Scientist: The target is a carrier domain-containing protein from Hyphomicrobiales.

Target sequence: MVQAHPTSLATPPDTRADTLSEALTRILGGILAAKGGLPDDVDLSTATFTSLDFNSVDYLEFVLNAEADLNLDIPDEAVLDPSLCSVATWAAWLAAHADELATPAIGSAGA

Starting binder: SSLSRLETLRRIAEYLIRKVERILETYPDEEARERLREIKEFLKQIIEALEYMEERGDDDPEELAALASALASLFDALEAIMEELA

Co-folded model of the target and the binder:
């Protein structure tokens, strides 16, 4: 697949949301494939999780994979926010909050 | 995404415990703490059950489904508590 994309969110916000949407769509697709296959005729980036037969456990797997793949510490209020109901809404939210969520970069002194 | 169902559930339970512990540090109200502590105890019981299944190599689908349902219920309960506190 692609070389490791930098986990830095230094790109412009609209481009950042697109990049995040691509990564989150891959995570969602992986979870759905493991459950029985990807749905046809569905845009995974915009579909709501509830429209995908996505239970609370699947949702938490999505969040865990996003934290790991994007090297983020997602706050509890975002995990529990019902408006974050799709890849698109998650990507937009993450793009808007990137500065708050970044863990210390590689090379933190004294870490 | 390629994780076995058992490994997925264990990671989720561990994640929820960490989130409950962070909330407990933020919300010192004694009534809220007691309710959150009960959720944490149930999460620990689920982790113990999952570890026991892993150790035995026992992948009974009915038991895994029951544990997944319990995790979903605990997440829903956590959501409800957080909405009341907001």
């Amino acid at each position: 697949m692609v070389q490791a994309h930098p986990t830095s969110l230094a790109t412009p916000p609209d481009t950042r949301a697109d990049t995040l949407s691509e990564a989150l769509t891959r995570i969602l697709g992986g979870i759905l494939a493991a459950k029985g296959g990807l749905p046809d005729d569905v845009d995974l980036s915009t579909a709501t999780f509830t429209s995908l037969d996505f239970n609370s456990v699947d949702y938490l797997e999505f969040v865990l994979n996003a934290e790991a793949d994007l090297n983020l510490d997602i706050p509890d209020e975002a995990v529990l926010d019902p408006s974050l109901c799709s890849v698109a809404t998650w990507a937009a939210w993450l793009a808007a909050h990137a500065d708050e969520l970044a863990t210390p970069a590689i090379g933190s002194a004294g870490a | 995404s390629s994780l076995s169902r058992l490994e997925t559930l264990r990671r989720i339970a561990e994640y929820l415990i960490r989130k409950v512990e962070r909330i407990l540090e933020t919300y010192p109200d004694e009534e809220a703490r007691e309710r959150l502590r009960e959720i944490k105890e149930f999460l620990k019981q689920i982790i113990e059950a999952l570890e026991y299944m892993e150790e035995r190599g026992d992948d009974d689908p009915e038991e895994l489904a029951a544990l997944a349902s319990a995790l979903a219920s605990l997440f829903d309960a956590l959501e409800a508590i957080m909405e009341e506190l907001a």

Every structure here, and every gain, loss or lack of change, is computed rather than measured.

The first step is p.Ser1Tyr/p.Lys19Ser/p.Arg22Phe. Binder Lys19 forms a salt bridge with target Asp76, while the other two only graze the target. What happens?

Colleague: Predicted binding is reduced, so the starting binder remains the working design. No reliable pose emerges. Losing the salt bridge may matter, but the three mutations cannot be separated.

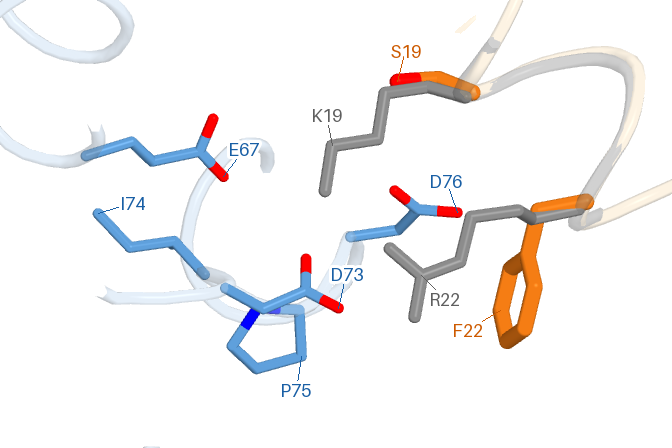
p.Lys19Ser/p.Arg22Phe overlaid on the earlier pose, with old side chains gray, new ones orange, and target residues, including Ile74 and Asp76, blue. Only one of the repeated predictions is pictured each time, with dashes for its possible hydrogen bonds; the description keeps to bonds found in a majority of the models.

Scientist: And p.Glu54Phe/p.Ala72Ser/p.Met82Tyr? Binder Glu54 has no lasting target contact, Ala72 skims target Ser56 and Val57, and Met82 rests on target Leu80.

Colleague: Predicted binding improves, and all three are kept. Tyr82 still meets Leu80, Ser72 remains marginal and Phe54 uninvolved, while binder Arg11 gains contact with target Leu64. The tyrosine ring may cover Leu80 better, though its contribution is not isolated.

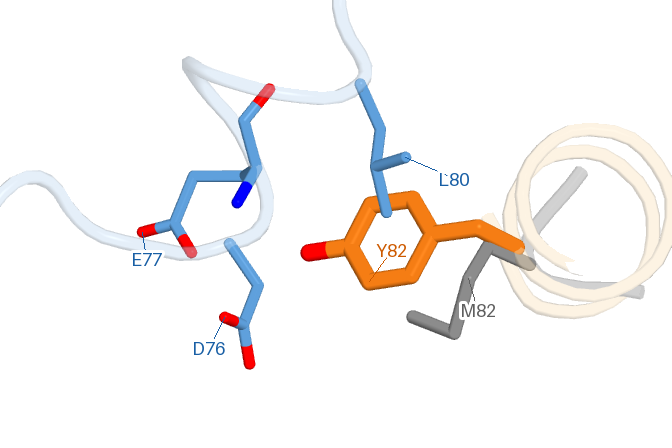
p.Met82Tyr beside target Asp76, Glu77 and Leu80.

Scientist: Arg11, in binder helix 1, lies against target Leu64 and hydrogen-bonds to target Asn65. What does p.Arg11Gly do?

Colleague: The modelled interaction gets weaker. Glycine hardly reaches Leu64 and loses the hydrogen bond; its flexibility may also loosen the helix.

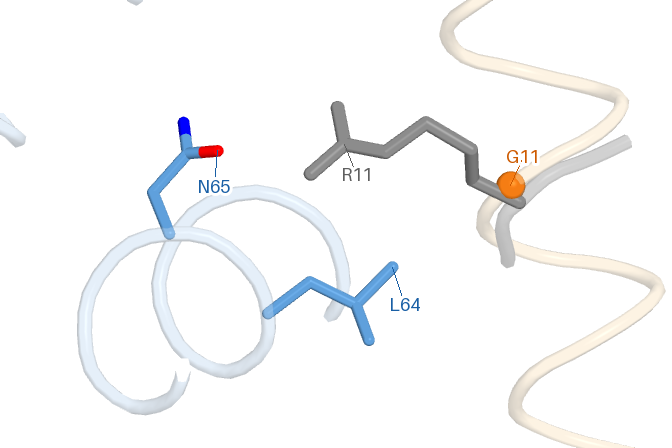
p.Arg11Gly near target Leu64 and Asn65.

Scientist: What about p.Arg11Pro, replacing that same arginine?

Colleague: It is also predicted to impair binding, so arginine stays. Proline gives up the same contacts, suggesting a shared cause, and tends to disrupt helices.

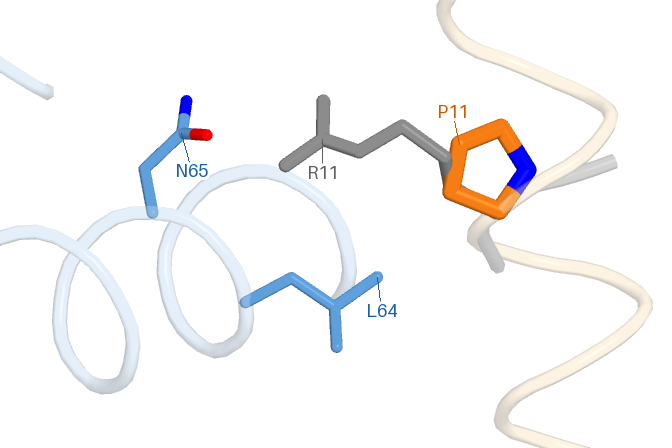
p.Arg11Pro near target Leu64 and Asn65.

Scientist: Binder Ile12 sits against target Val57 and Leu60. How does p.Ile12Leu fare?

Colleague: Predicted binding is much weaker. Yet leucine keeps both contacts and adds target Glu61 and Leu64, while binder Tyr15 gains a hydrogen bond to target Glu67. The contacts don't explain the loss; perhaps isoleucine's branching fits better.

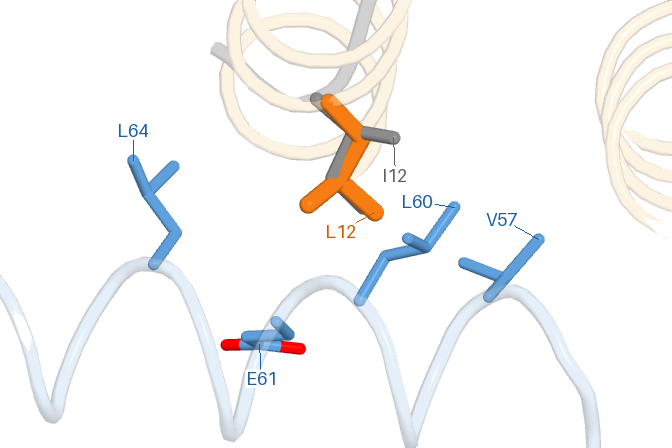
p.Ile12Leu among target Val57, Leu60, Glu61 and Leu64.

Scientist: And p.Tyr82Phe, removing the hydroxyl from the ring on target Leu80?

Colleague: Predicted binding is essentially unchanged, and tyrosine stays. Phenylalanine contacts target Glu77 and Leu80, so the hydroxyl seems dispensable.

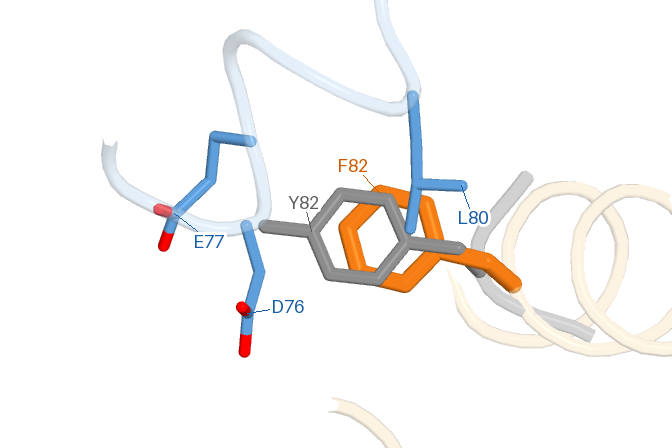
p.Tyr82Phe beside target Asp76, Glu77 and Leu80.

Scientist: Phe75, in binder helix 3, nestles among target Ser56, Tyr59, Leu60 and Leu80. What follows from p.Phe75Met?

Colleague: Predicted binding drops sharply, with no dependable pose. Methionine is hydrophobic too, but its flexible chain probably cannot fill this site as a broad ring does.

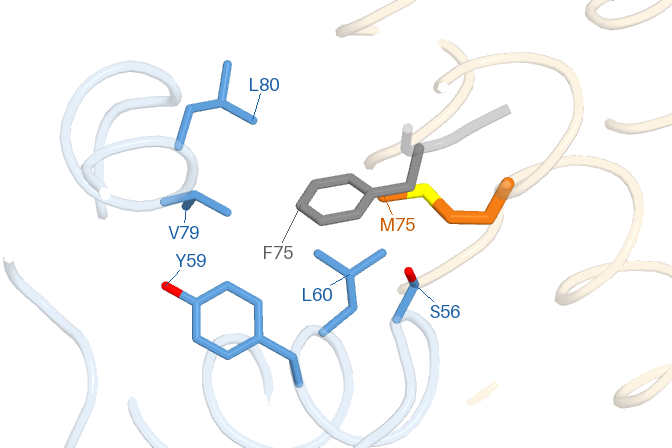
p.Phe75Met with target Ser56, Tyr59, Leu60 and Leu80.

Scientist: Next is p.Ile12Asn/p.Ile23Tyr/p.Glu83Leu. Ile12 contacts target Val57 and Leu60, Ile23 brushes target Asp76 and Leu80, and Glu83 has no regular target partner.

Colleague: The modelled interaction gets far weaker, and none is kept. Asn12 retains Leu60 and hydrogen-bonds to the Val57 backbone; Tyr23 stays marginal and Leu83 unengaged. A polar residue on that hydrophobic patch is a plausible but unisolated cause.

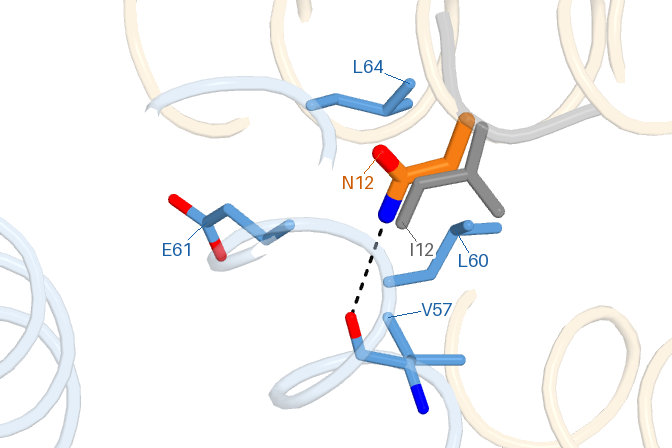
p.Ile12Asn among target Val57, Leu60, Glu61 and Leu64.

Scientist: Binder Glu79 leans on target Leu80. What about p.Glu79Gln?

Colleague: Predicted binding is stronger, and Gln79 joins the working design. It still rests on Leu80 and now hydrogen-bonds to its backbone, probably because an amide can donate a hydrogen bond where a carboxylate cannot. Elsewhere, binder Leu9 meets target Val57 and binder Tyr15 bonds to target Glu67, while binder Arg11 eases off target Leu64.

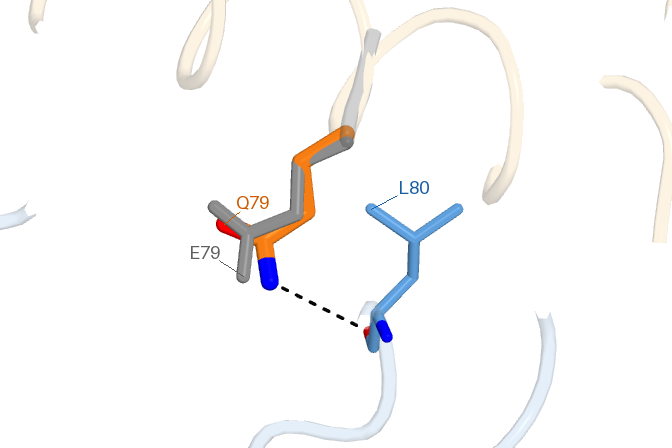
p.Glu79Gln beside target Leu80.

Scientist: And p.Ser72Thr/p.Phe75Ile/p.Tyr82Ala? Ser72 grazes target Ser56 and Val57, Phe75 contacts target Ser56, Tyr59, Leu60 and Leu80, and Tyr82 covers target Asp76, Glu77 and Leu80.

Colleague: Predicted binding is greatly reduced. Thr72 settles against Ser56 and binder Leu71 against Val57. Ile75 gains Val57 but loses Tyr59 and Leu80, and Ala82 loses contact. Binder Gln79 and Tyr15 also lose their bonds to target Leu80 and Glu67. Uncovering Leu80 with smaller side chains likely contributes.

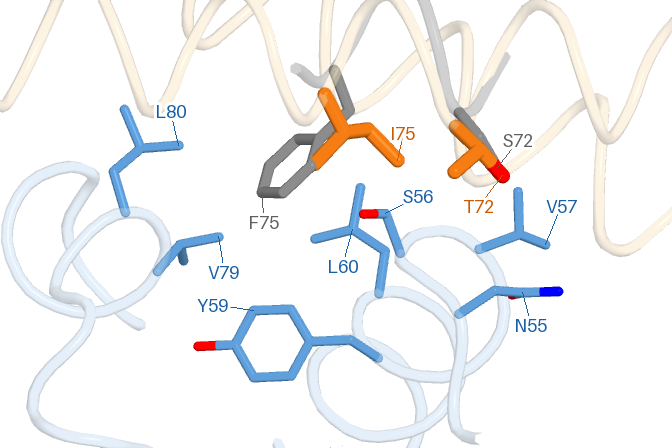
p.Ser72Thr/p.Phe75Ile with target Ser56, Val57, Tyr59, Leu60 and Leu80.

Scientist: Consider p.Leu9Met/p.Tyr15Arg. Leu9 touches target Val57; Tyr15 lies across target Val63, Leu64, Glu67 and Val79, hydrogen-bonding to Glu67.

Colleague: The pair is predicted to impair binding severely. Met9 loses its contact. Arg15 forms a salt bridge with Glu67 and bonds to the backbone of target Ile74, which binder Lys19 releases. These polar links apparently cannot replace the lost hydrophobic packing, though either mutation could be responsible.

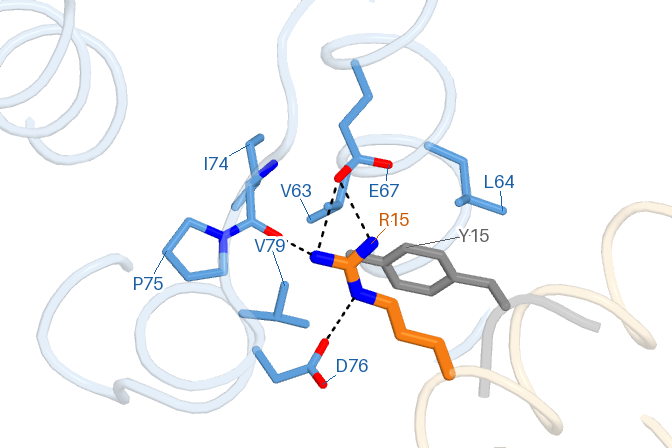
p.Tyr15Arg with target Val63, Leu64, Glu67, Ile74 and Val79.

Scientist: Binder Glu83 now just reaches target Pro82. What does p.Glu83Leu do alone?

Colleague: The modelled interaction gets stronger, and Leu83 is kept. It fits against Pro82, whose nonpolar ring probably suits leucine better than a charge. This mutation was in an earlier rejected trio, so a combined result can conceal a useful change.

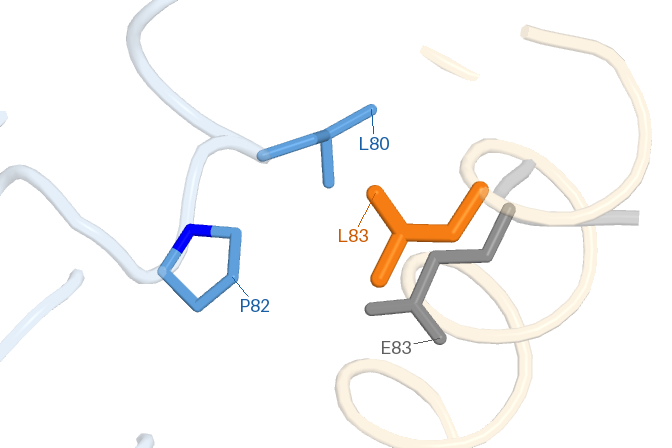
p.Glu83Leu near target Leu80 and Pro82.

Scientist: How about p.Thr8Glu/p.Phe75Arg/p.Tyr82Glu? Thr8 contacts target Glu61, Phe75 occupies its site between target Leu60 and Leu80, and Tyr82 covers target Glu77 and Leu80.

Colleague: Predicted binding is far weaker, and the binder cannot be placed reliably. Arginine would put a charge in a hydrophobic site, and the new glutamates could repel Glu61 and Glu77. Their separate effects are unknown.

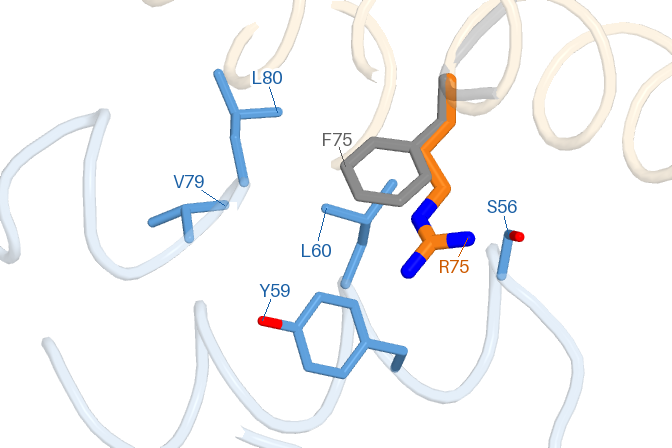
p.Phe75Arg overlaid on the earlier pose, with target Ser56, Tyr59, Leu60 and Leu80.

Scientist: And p.Lys19Ala/p.Leu78Ile? Lys19 has a salt bridge to target Asp76 and a hydrogen bond to the target's Ile74 backbone; Leu78 touches target Leu80.

Colleague: Together they are predicted to improve binding, and both are carried forward. Ala19 only skims Asp76, and Ile78 only skims Leu80. Binder Tyr15 leaves target Glu67 and hydrogen-bonds to target Asp76. That rearrangement may compensate, but the contacts do not clearly explain the gain.

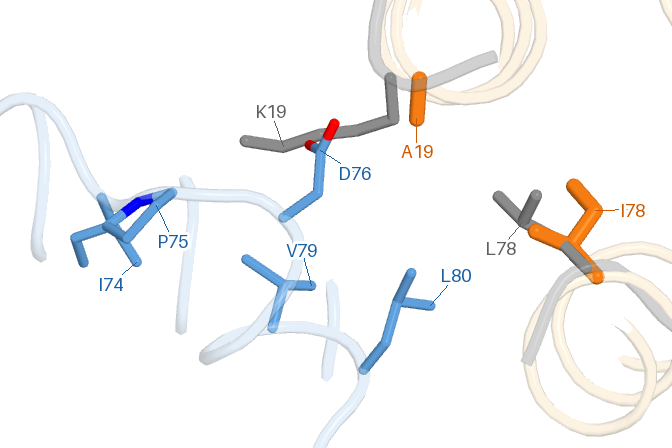
p.Lys19Ala/p.Leu78Ile near target Ile74, Asp76 and Leu80.

Scientist: Binder Arg11 now only brushes target Leu64. What happens with p.Arg11Val?

Colleague: Predicted binding stays about the same, so arginine remains. Valine's contact is equally faint. Arginine had more contacts to lose when glycine and proline replaced it, and those residues are also harder on helices; either could explain the difference.

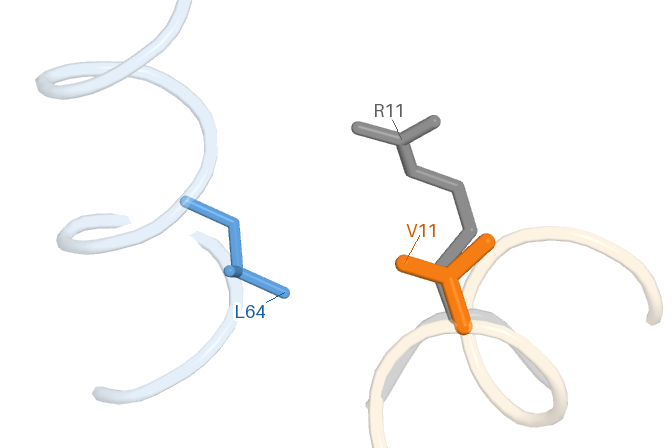
p.Arg11Val beside target Leu64.

Scientist: Binder Leu83 rests on target Pro82. And p.Leu83Met?

Colleague: The modelled interaction holds about level, and leucine stays. Methionine also covers Pro82, suggesting that either nonpolar chain serves.

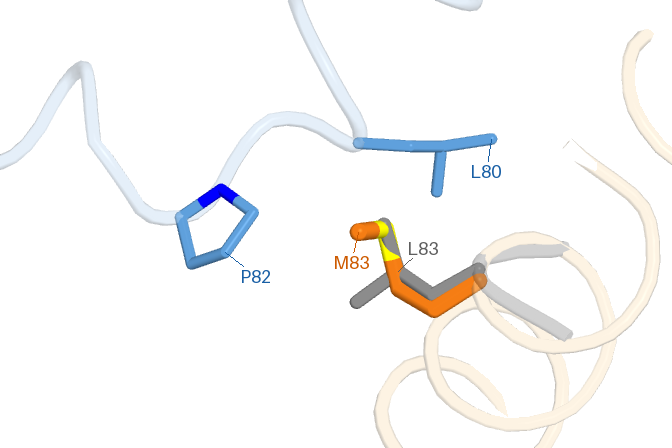
p.Leu83Met near target Leu80 and Pro82.

Scientist: What of p.Phe75Leu, replacing the ring among target Ser56, Tyr59, Leu60 and Leu80?

Colleague: Predicted binding falls steeply. Leucine keeps Ser56 and Leu60 but loses Tyr59 and Leu80, probably because it is too short to span the site.

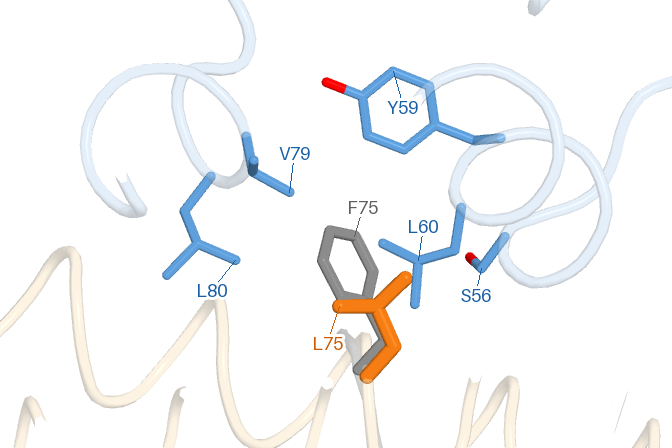
p.Phe75Leu with target Ser56, Tyr59, Leu60 and Leu80.

Scientist: Which design is best overall?

Colleague: The working design, carrying p.Lys19Ala/p.Glu54Phe/p.Ala72Ser/p.Leu78Ile/p.Glu79Gln/p.Met82Tyr/p.Glu83Leu. Its predicted binding is far stronger than the starting binder's, and its interface is modelled with confidence.

Final binder: SSLSRLETLRRIAEYLIRAVERILETYPDEEARERLREIKEFLKQIIEALEYMFERGDDDPEELAALASALSSLFDAIQAIYLELA

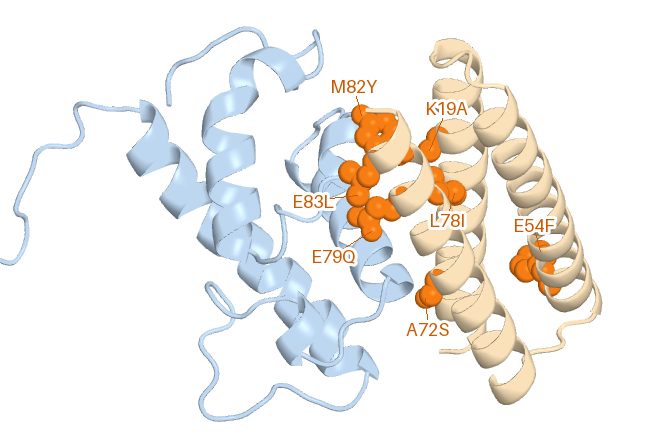
The final complex, with the target pale blue, the binder pale orange and side chains that differ from the start as orange spheres.

Scientist: So what does this target want from a binder?

Colleague: The predictions favor closely fitted hydrophobic side chains over target Val57, Tyr59, Leu60, Leu64 and Leu80. On binder helix 3, that means phenylalanine at 75, supported by tyrosine or phenylalanine at 82, glutamine at 79 for the Leu80 backbone, and leucine or methionine at 83 for target Pro82. On helix 1, they favor isoleucine at 12 and probably tyrosine at 15.

Polar contacts surround this patch in the final model, though their individual value is untested: binder Arg22 and Tyr15 engage target Asp76, binder Ser72 bonds to the target's Val57 backbone, and the binder's own Asp76 bonds to target Ser56.

The predictions disfavor even the conservative replacements tried at binder positions 12 and 75, and glycine or proline at 11. Less directly, the combined mutations argue against polar or charged residues on the hydrophobic patch, and against acidic residues facing target Glu61 and Glu77.